Researcher: Which surface of this Caballeronia outer membrane porin does the 67-residue minibinder cover?
Target: MLSGVMRCRHWTGIEGVGYASAHTLQVIGAGASYTFGAATIGATYSNTKFKGLGDTTSGPAPLTGIAGTATLNNAEVNFRYQLTPALLLGAAYVFTKSSGVDGASSARYHQGALGVDYFLSKRTDIYMVGVYQKANGTDSTGNPAVASISQITPSSTDRQAALRFAIRHKF
Starting binder: EHHERPSADVFVAEVKDPKSPEDFRRRAREAFARSLSELAELVAGDDPDAAHLMLEIFERLRGRLFN

Folding the sequences together gives this model.
């Protein structure tokens, strides 16, 4: 289990539950980065659409009460910096706008993260990642948008913070 | 001693005509995971330790988008 450390996304978030009836998922995006010295900056933009929600003529059975196309737009800036041979820093900010089904709602998510990675040896490092998310607006089900940082229980409010500390050893 | 070059990429991922809600969720999860990996490589270049840290950051930021 732990050897595959990449935690897969799960579908059970509040907004994502209603989109499983889609006939089509489309993601179109672009990104660029620039490295200068020990630093790299990057930016990306993507558009995600869940099309054919609620269509019962073909494809998966719909979830109750949701039909149309759901759209999300995502813009990110990020940064990494090799401060010393043993110390690596990372940061990112992501703005996400969910326009709901056929543009009927607007939820906006501001997400920031900072990471630090310190190498005790070539094969062993310790690292920490802190994340903060703030949600605004109304989700596609008509409820106030709540913060939901990946891989933890969604917040009951419009904000959430998380901190992860880990040790990695490479054989 | 030499400056690294700018990098850019365009990506498209699609899931069409799924057989079931579970098939859709599985294929969508795979598409999003691939896009996270591409983003990490864009920023980290050939440095696997930088890619690891940036992927850890990106996974925490992007999870909400797809649930």
């Amino acid at each position: 289990m732990l050897s595959g450390v990449m935690r897969c996304r799960h579908w059970t978030g509040i907004e994502g539950v209603g989109y499983a009836s889609a006939h089509t998922l489309q993601v179109i995006g672009a990104g660029a980065s620039y490295t200068f010295g020990a630093a790299t900056i990057g930016a990306t933009y993507s558009n995600t659409k869940f099309k054919g929600l609620g269509d019962t003529t073909s494809g998966p059975a719909p979830l109750t009460g949701i039909a149309g196309t759901a759209t999300l737009n995502n813009a990110e800036v990020n940064f990494r910096y090799q401060l010393t041979p043993a110390l690596l820093l990372g940061a990112a900010y992501v703005f996400t706008k969910s326009s709901g089904v056929d543009g009927a709602s607007s939820a906006r998510y501001h997400q920031g993260a900072l990471g630090v990675d310190y190498f005790l040896s070539k094969r062993t490092d310790i690292y920490m990642v802190g994340v903060y998310q703030k949600a605004n607006g109304t989700d596609s089900t008509g409820n106030p948008a709540v913060a939901s940082i990946s891989q933890i229980t969604p917040s009951s409010t419009d904000r959430q913070a998380a901190l992860r500390f880990a040790i990695r050893h490479k054989f | 001693e030499h400056h690294e070059r700018p990098s850019a990429d365009v990506f498209v991922a699609e899931v069409k005509d799924p057989k079931s809600p579970e098939d859709f969720r599985r294929r969508a999860r795979e598409a999003f995971a691939r896009s996270l990996s591409e983003l990490a490589e864009l920023v980290a270049g050939d440095d696997p330790d930088a890619a690891h840290l940036m992927l850890e950051i990106f996974e925490r930021l992007r999870g909400r988008l797809f649930n």

Modeller: Mostly a β-sheet. The binder's strand pairs with the target's strand around Leu25 to Ser33, and two helices lie across the sheet. All structures and outcomes here are computed, not measured. Each variant is built on, and compared with, the template, the best design so far.

Researcher: With Glu59Arg/Arg60Leu as the only difference, would predicted binding stay the same?

Modeller: No, it increases, making this the template. Leu60 keeps the old contact with target Val131, adds Val129 and removes a positive charge beside target Arg164, plausibly easing repulsion. Arg59 only grazes the target, though the mutations aren't tested separately.

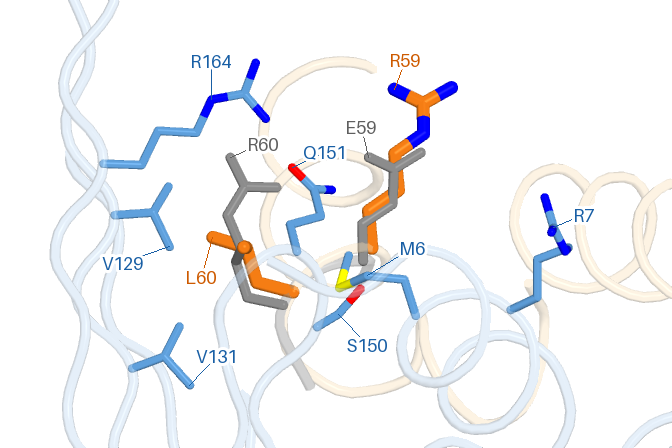
Arg60Leu and Glu59Arg near target Val129, Val131 and Arg164, with old side chains gray, new ones orange and target residues blue. Only one of the repeated predictions is pictured each time, with dashes for its possible hydrogen bonds; the discussion ignores those that don't recur across predictions.

Researcher: Does Val43Thr/Leu61Tyr/Arg64Phe help, hurt or do neither?

Modeller: It hurts predicted binding. Leu61 nestles among target Ala92, Val94, Gln111, Gly112 and Ala113; tyrosine keeps only Val94, perhaps being too large. Thr43 loses packing on target Arg80, while Phe64 reaches target Leu72.

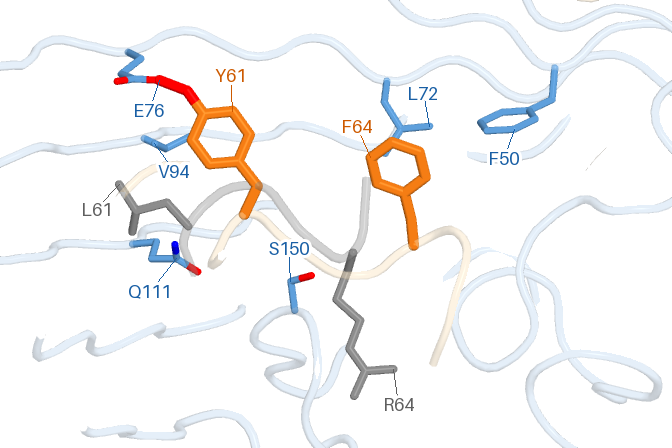
Arg64Phe and Leu61Tyr near target Leu72 and Val94, with the old binder overlaid on the new pose.

Researcher: If we make Phe32Thr/Arg64Met, do we lose affinity?

Modeller: No, predicted affinity holds, and the template stays. Neither residue at 32 has a steady partner here, and Met64's new contact with target Ile14 brings no evident gain.

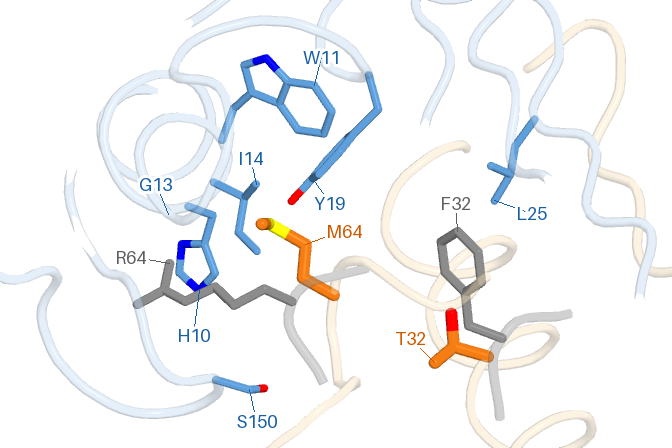
Arg64Met and Phe32Thr near target Ile14 and Leu25.

Researcher: Does Phe32Tyr/Ala44Gly make the association less stable?

Modeller: No, modelled stability is similar, so neither is kept. Tyr32 also lacks a steady partner, and position 44 bonds to target Arg80 through its backbone, which glycine preserves.

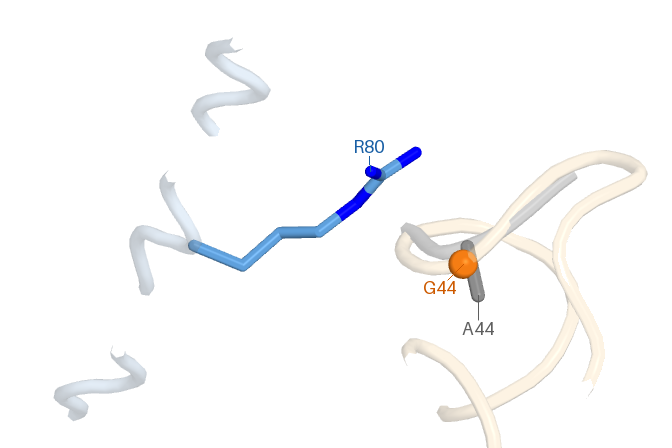
Ala44Gly beside target Arg80.

Researcher: Does Ala8Val/Phe24Val/Leu42Asn leave binding better or worse?

Modeller: Far worse in the prediction, with no reliable placement of the binder. In the template, Phe24 rests on target Ala22, Leu25 and Phe50, and Ala8 and Leu42 on target Ala32. Shrinking one hydrophobic anchor and making another polar may be responsible.

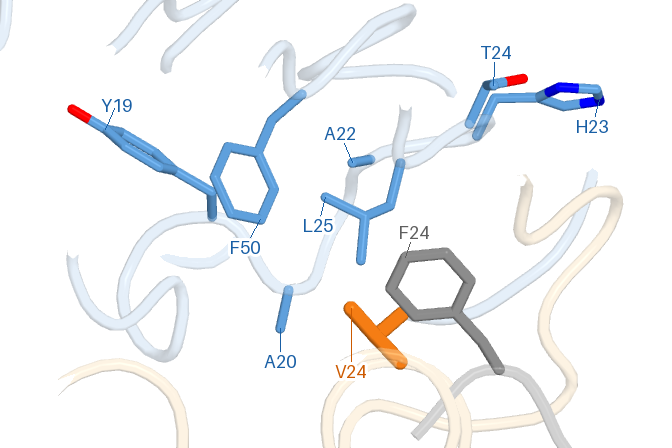
Phe24Val near target Ala22, Leu25 and Phe50.

Researcher: How would Asp17Gln/Leu53Tyr change engagement with the target?

Modeller: Predicted engagement weakens. Gln17 keeps the backbone pairing with target His23. Tyr53 stays by target Leu88, Gly115 and Asp117 and adds hydrogen bonds to the sheet's backbone, but binder Phe11 and Leu42 lose packing. The ring may disturb the wider fit.

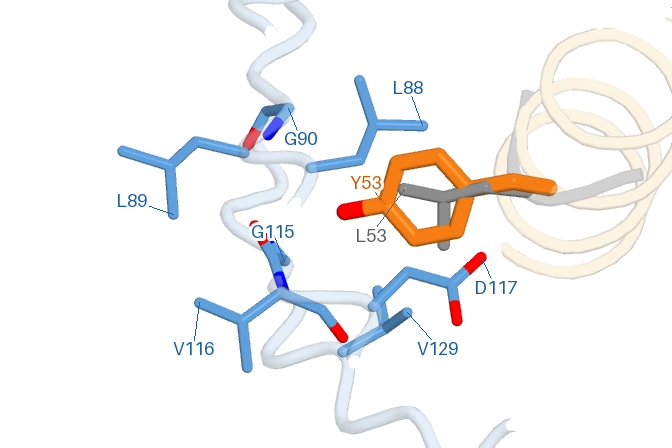
Leu53Tyr near target Leu88, Gly90 and Gly115.

Researcher: Would binding stay the same with Ala13Met/Val43Tyr?

Modeller: Yes, roughly, as predicted; the template stands. Met13 adds packing on target Val27, and Tyr43 hydrogen-bonds to target Ala43 and Thr44. Binder Arg62 loses its own bond to Thr44, possibly offsetting this.

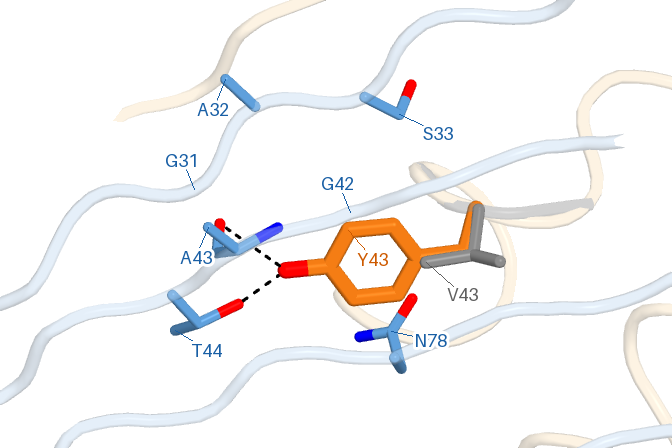
Val43Tyr near target Ser33, Ala43 and Thr44.

Researcher: How do you rate Ala44Gly/Arg62Tyr?

Modeller: It helps predicted binding and becomes the template. Arg62's salt bridge with target Glu76 and bond to Thr44 give way to a ring that hydrogen-bonds to Glu76 and lies against Asn74 and Val94. Gly44 appeared in a neutral variant, so Tyr62 is the likelier contributor.

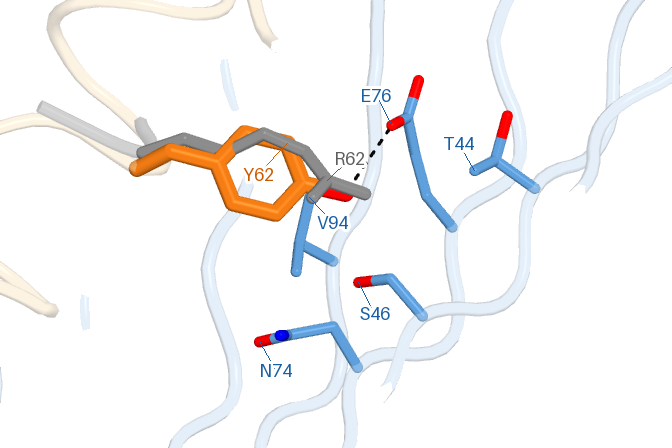
Arg62Tyr near target Asn74, Glu76 and Val94.

Researcher: Do we lose affinity with Phe11Met/Phe24Trp/Leu42Phe?

Modeller: Yes, predicted affinity falls sharply. Phe11 spans target Val27, Gly29, Ala30, Thr44 and Ser46; methionine retains only Val27, and the backbone bond to Gly29 goes. Trp24 leaves target Leu25 and Phe50, while Phe42 keeps leucine's neighbours. Hydrophobicity apparently needs the matching shape.

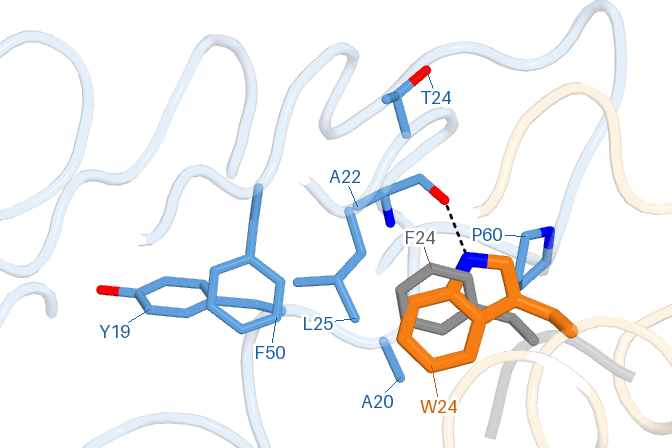
Phe24Trp near target Ala22, Leu25, Phe50 and Pro60.

Researcher: Does Phe24Gly/Leu53Phe/Phe66Tyr destabilize the association?

Modeller: Yes, the modelled association is less stable. Gly24 vacates the target's Leu25 and Phe50 patch, a likely cost. Phe53 touches more of the sheet than leucine and Tyr66 hydrogen-bonds to target Thr48, without rescuing the variant.

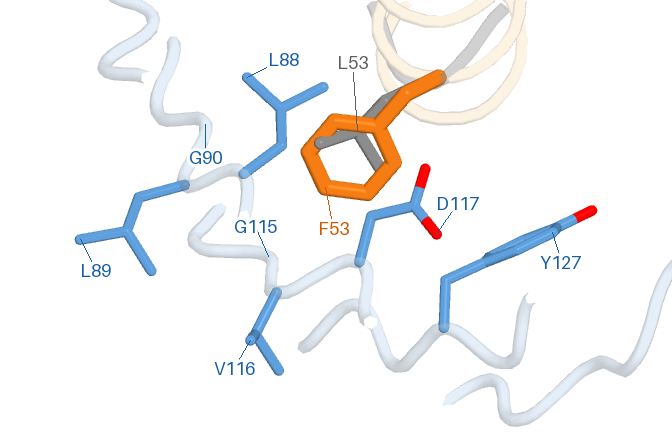
Leu53Phe near target Leu88, Gly115 and Tyr127.

Researcher: Is binding better or worse with Val10Ala/Tyr62Thr/Leu65Phe?

Modeller: Much worse, by prediction. Thr62 gives up tyrosine's contacts with target Asn74, Glu76 and Val94, probably being too short. Phe65 moves from target Thr96 to Asn74, and Ala10 settles against target Ala30.

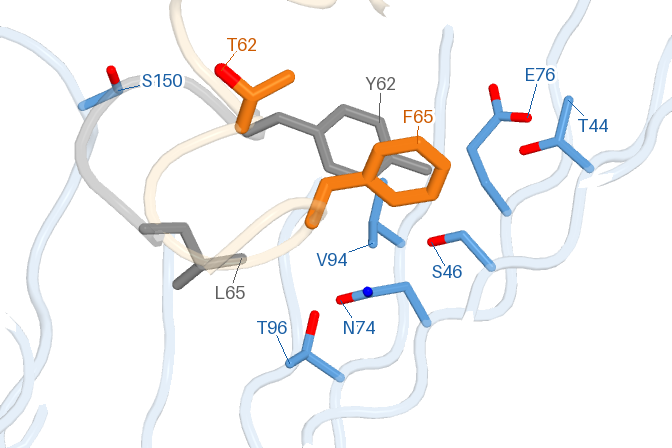
Leu65Phe and Tyr62Thr near target Asn74, Glu76 and Thr96, with the old binder overlaid on the new pose.

Researcher: What does Asp49Tyr/Ile57Met do to engagement?

Modeller: It greatly weakens predicted engagement, and the binder shifts. Asp49's salt bridges with target Arg168 and Lys170 vanish, as does Ile57's packing on target Gly90 and Val129. Neither replacement finds a lasting partner, so either loss could matter.

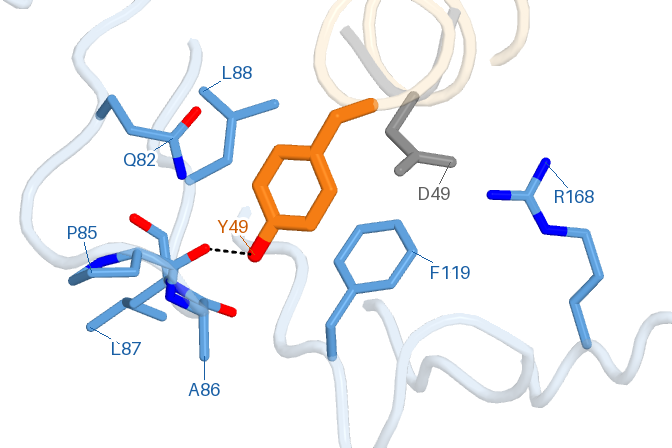
Asp49Tyr near target Phe119 and Arg168.

Researcher: Would Ser7Gly/Ala31Val/Ser35Phe leave binding unchanged?

Modeller: No, predicted binding increases, and this becomes the template. Ala31 and Ser35 hardly reach the target, whereas Val31 contacts its Leu25 and Val27, and Phe35 its Val27 and Ser46. Covering that hydrophobic patch probably helps. Gly7 keeps the backbone bond to target Ser33.

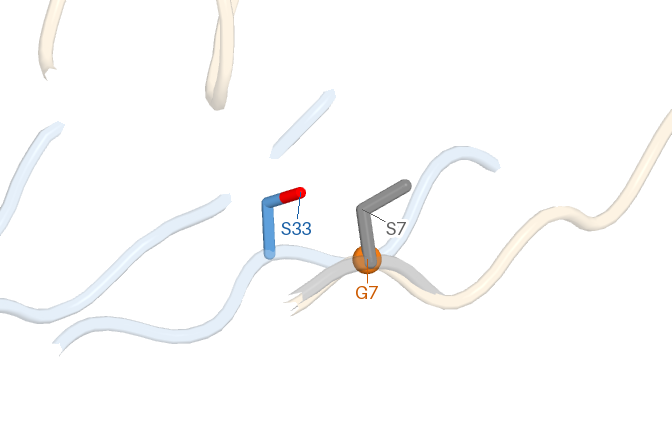
Ser7Gly beside target Ser33.

Researcher: Is Ala13Asn/Leu60Lys helpful, harmful or neutral?

Modeller: Harmful to predicted binding. Lys60 loses target Val129 and returns positive charge beside Arg164, which may outweigh its new bond to target Ser150. Asn13 keeps its backbone pairing, but binder Phe11 slips off target Val27.

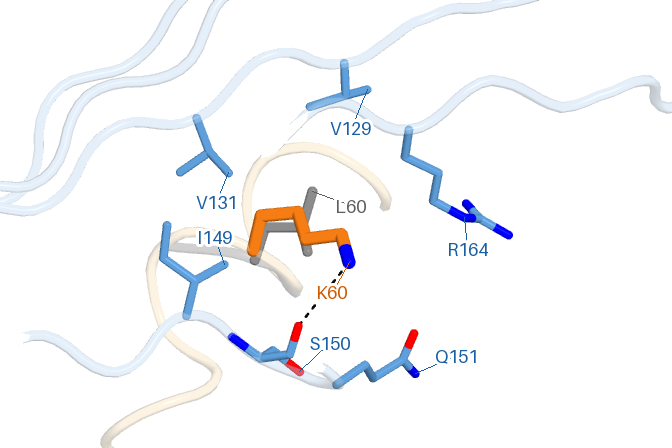
Leu60Lys near target Val129, Ser150 and Arg164.

Researcher: Would Ser20Met/Phe66Tyr cost us affinity?

Modeller: Yes, a large predicted drop. Position 66 loses its backbone bond to target Glu15, Met20 holds no contact, and binder Val15 and Phe24 lose packing. These contacts don't explain so steep a fall.

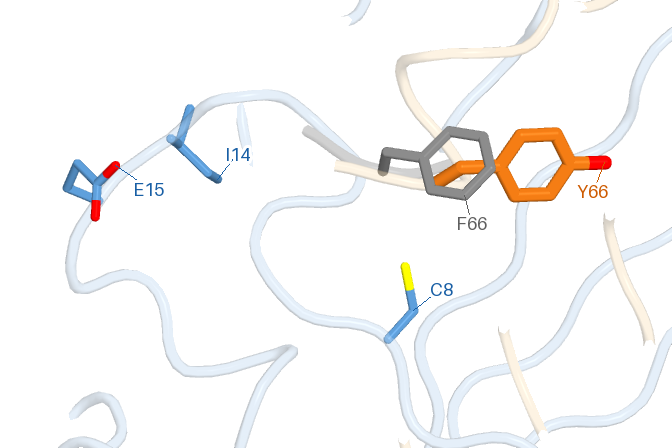
Phe66Tyr near target Ile14 and Glu15.

Researcher: Is the association less stable with Val15Ile/Leu42Glu/Arg59Phe?

Modeller: Yes, computed stability falls. Ile15 and Phe59 engage much as their predecessors do. Glu42 hydrogen-bonds to target Ser33 but abandons Gly31 and Ala32, a nonpolar spot that probably suits a charge poorly.

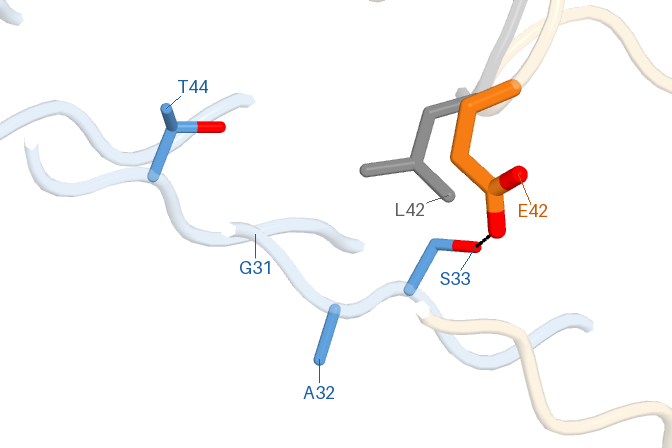
Leu42Glu near target Gly31, Ala32 and Ser33.

Researcher: Does Asp17Ser/Met54Val bind better or worse?

Modeller: Far worse, as modelled. Ser17 preserves the hydrogen bonds to target His23. Met54 stretches across target Asn78, Arg80 and Gly90, while valine only brushes Arg80, so lost reach is the likelier cause.

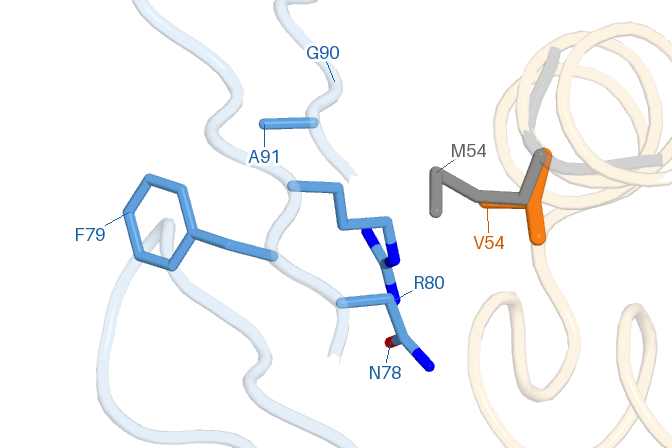
Met54Val near target Asn78, Arg80 and Gly90.

Researcher: How does Gly7Ser/Leu60Glu/Arg64Leu affect engagement?

Modeller: Predicted engagement is about unchanged, so the template stays. Glu60 trades target Val129 for a salt bridge with Arg164. Leu64 drops the hydrogen bond to target Tyr109 but gains packing on Thr12 and Thr96. Ser7 pairs as glycine does.

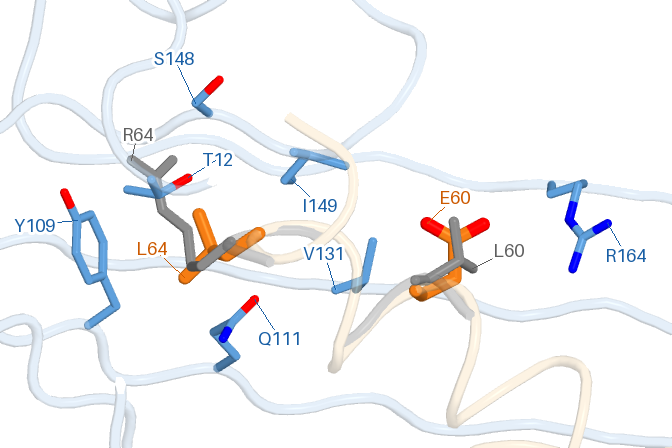
Arg64Leu and Leu60Glu near target Thr12, Tyr109 and Arg164.

Researcher: Which design is best overall?

Modeller: The one carrying Ser7Gly/Ala31Val/Ser35Phe/Ala44Gly/Glu59Arg/Arg60Leu/Arg62Tyr, predicted to bind far better than the start, with a confidently modelled interface.
Final binder: EHHERPGADVFVAEVKDPKSPEDFRRRAREVFARFLSELAELVGGDDPDAAHLMLEIFRLLYGRLFN

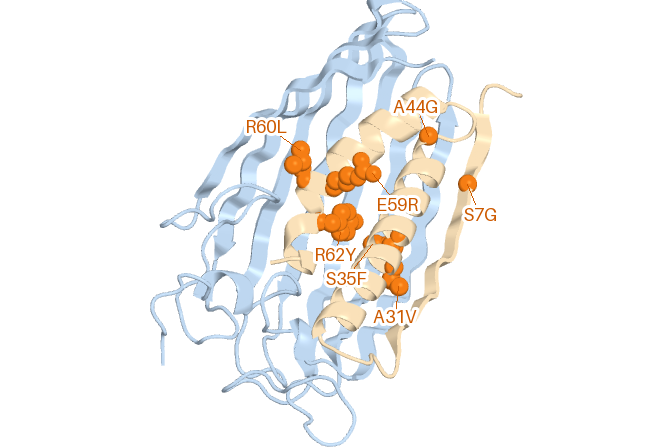
The final complex, target pale blue and binder pale orange, with side chains changed from the start as orange spheres.

Researcher: What does this target want from a binder?

Modeller: The predictions favor backbone pairing along the target's His23 to Thr35, with hydrophobic cover from binder Phe11, Phe24, Val31, Phe35 and Leu42. On the second helix, they favor Asp49 facing target Arg168 and Lys170, aliphatic Leu53, Ile57 and Leu61, a long Met54, and Tyr62 against target Glu76. Position 60 accepts leucine or, apparently, glutamate.

They disfavor positive charge at 60, rings at 53 or 61, tyrosine at 66, and shortening or reshaping the anchors. Since mutations come in groups, these preferences are inferences, and extra contacts alone don't ensure a predicted gain.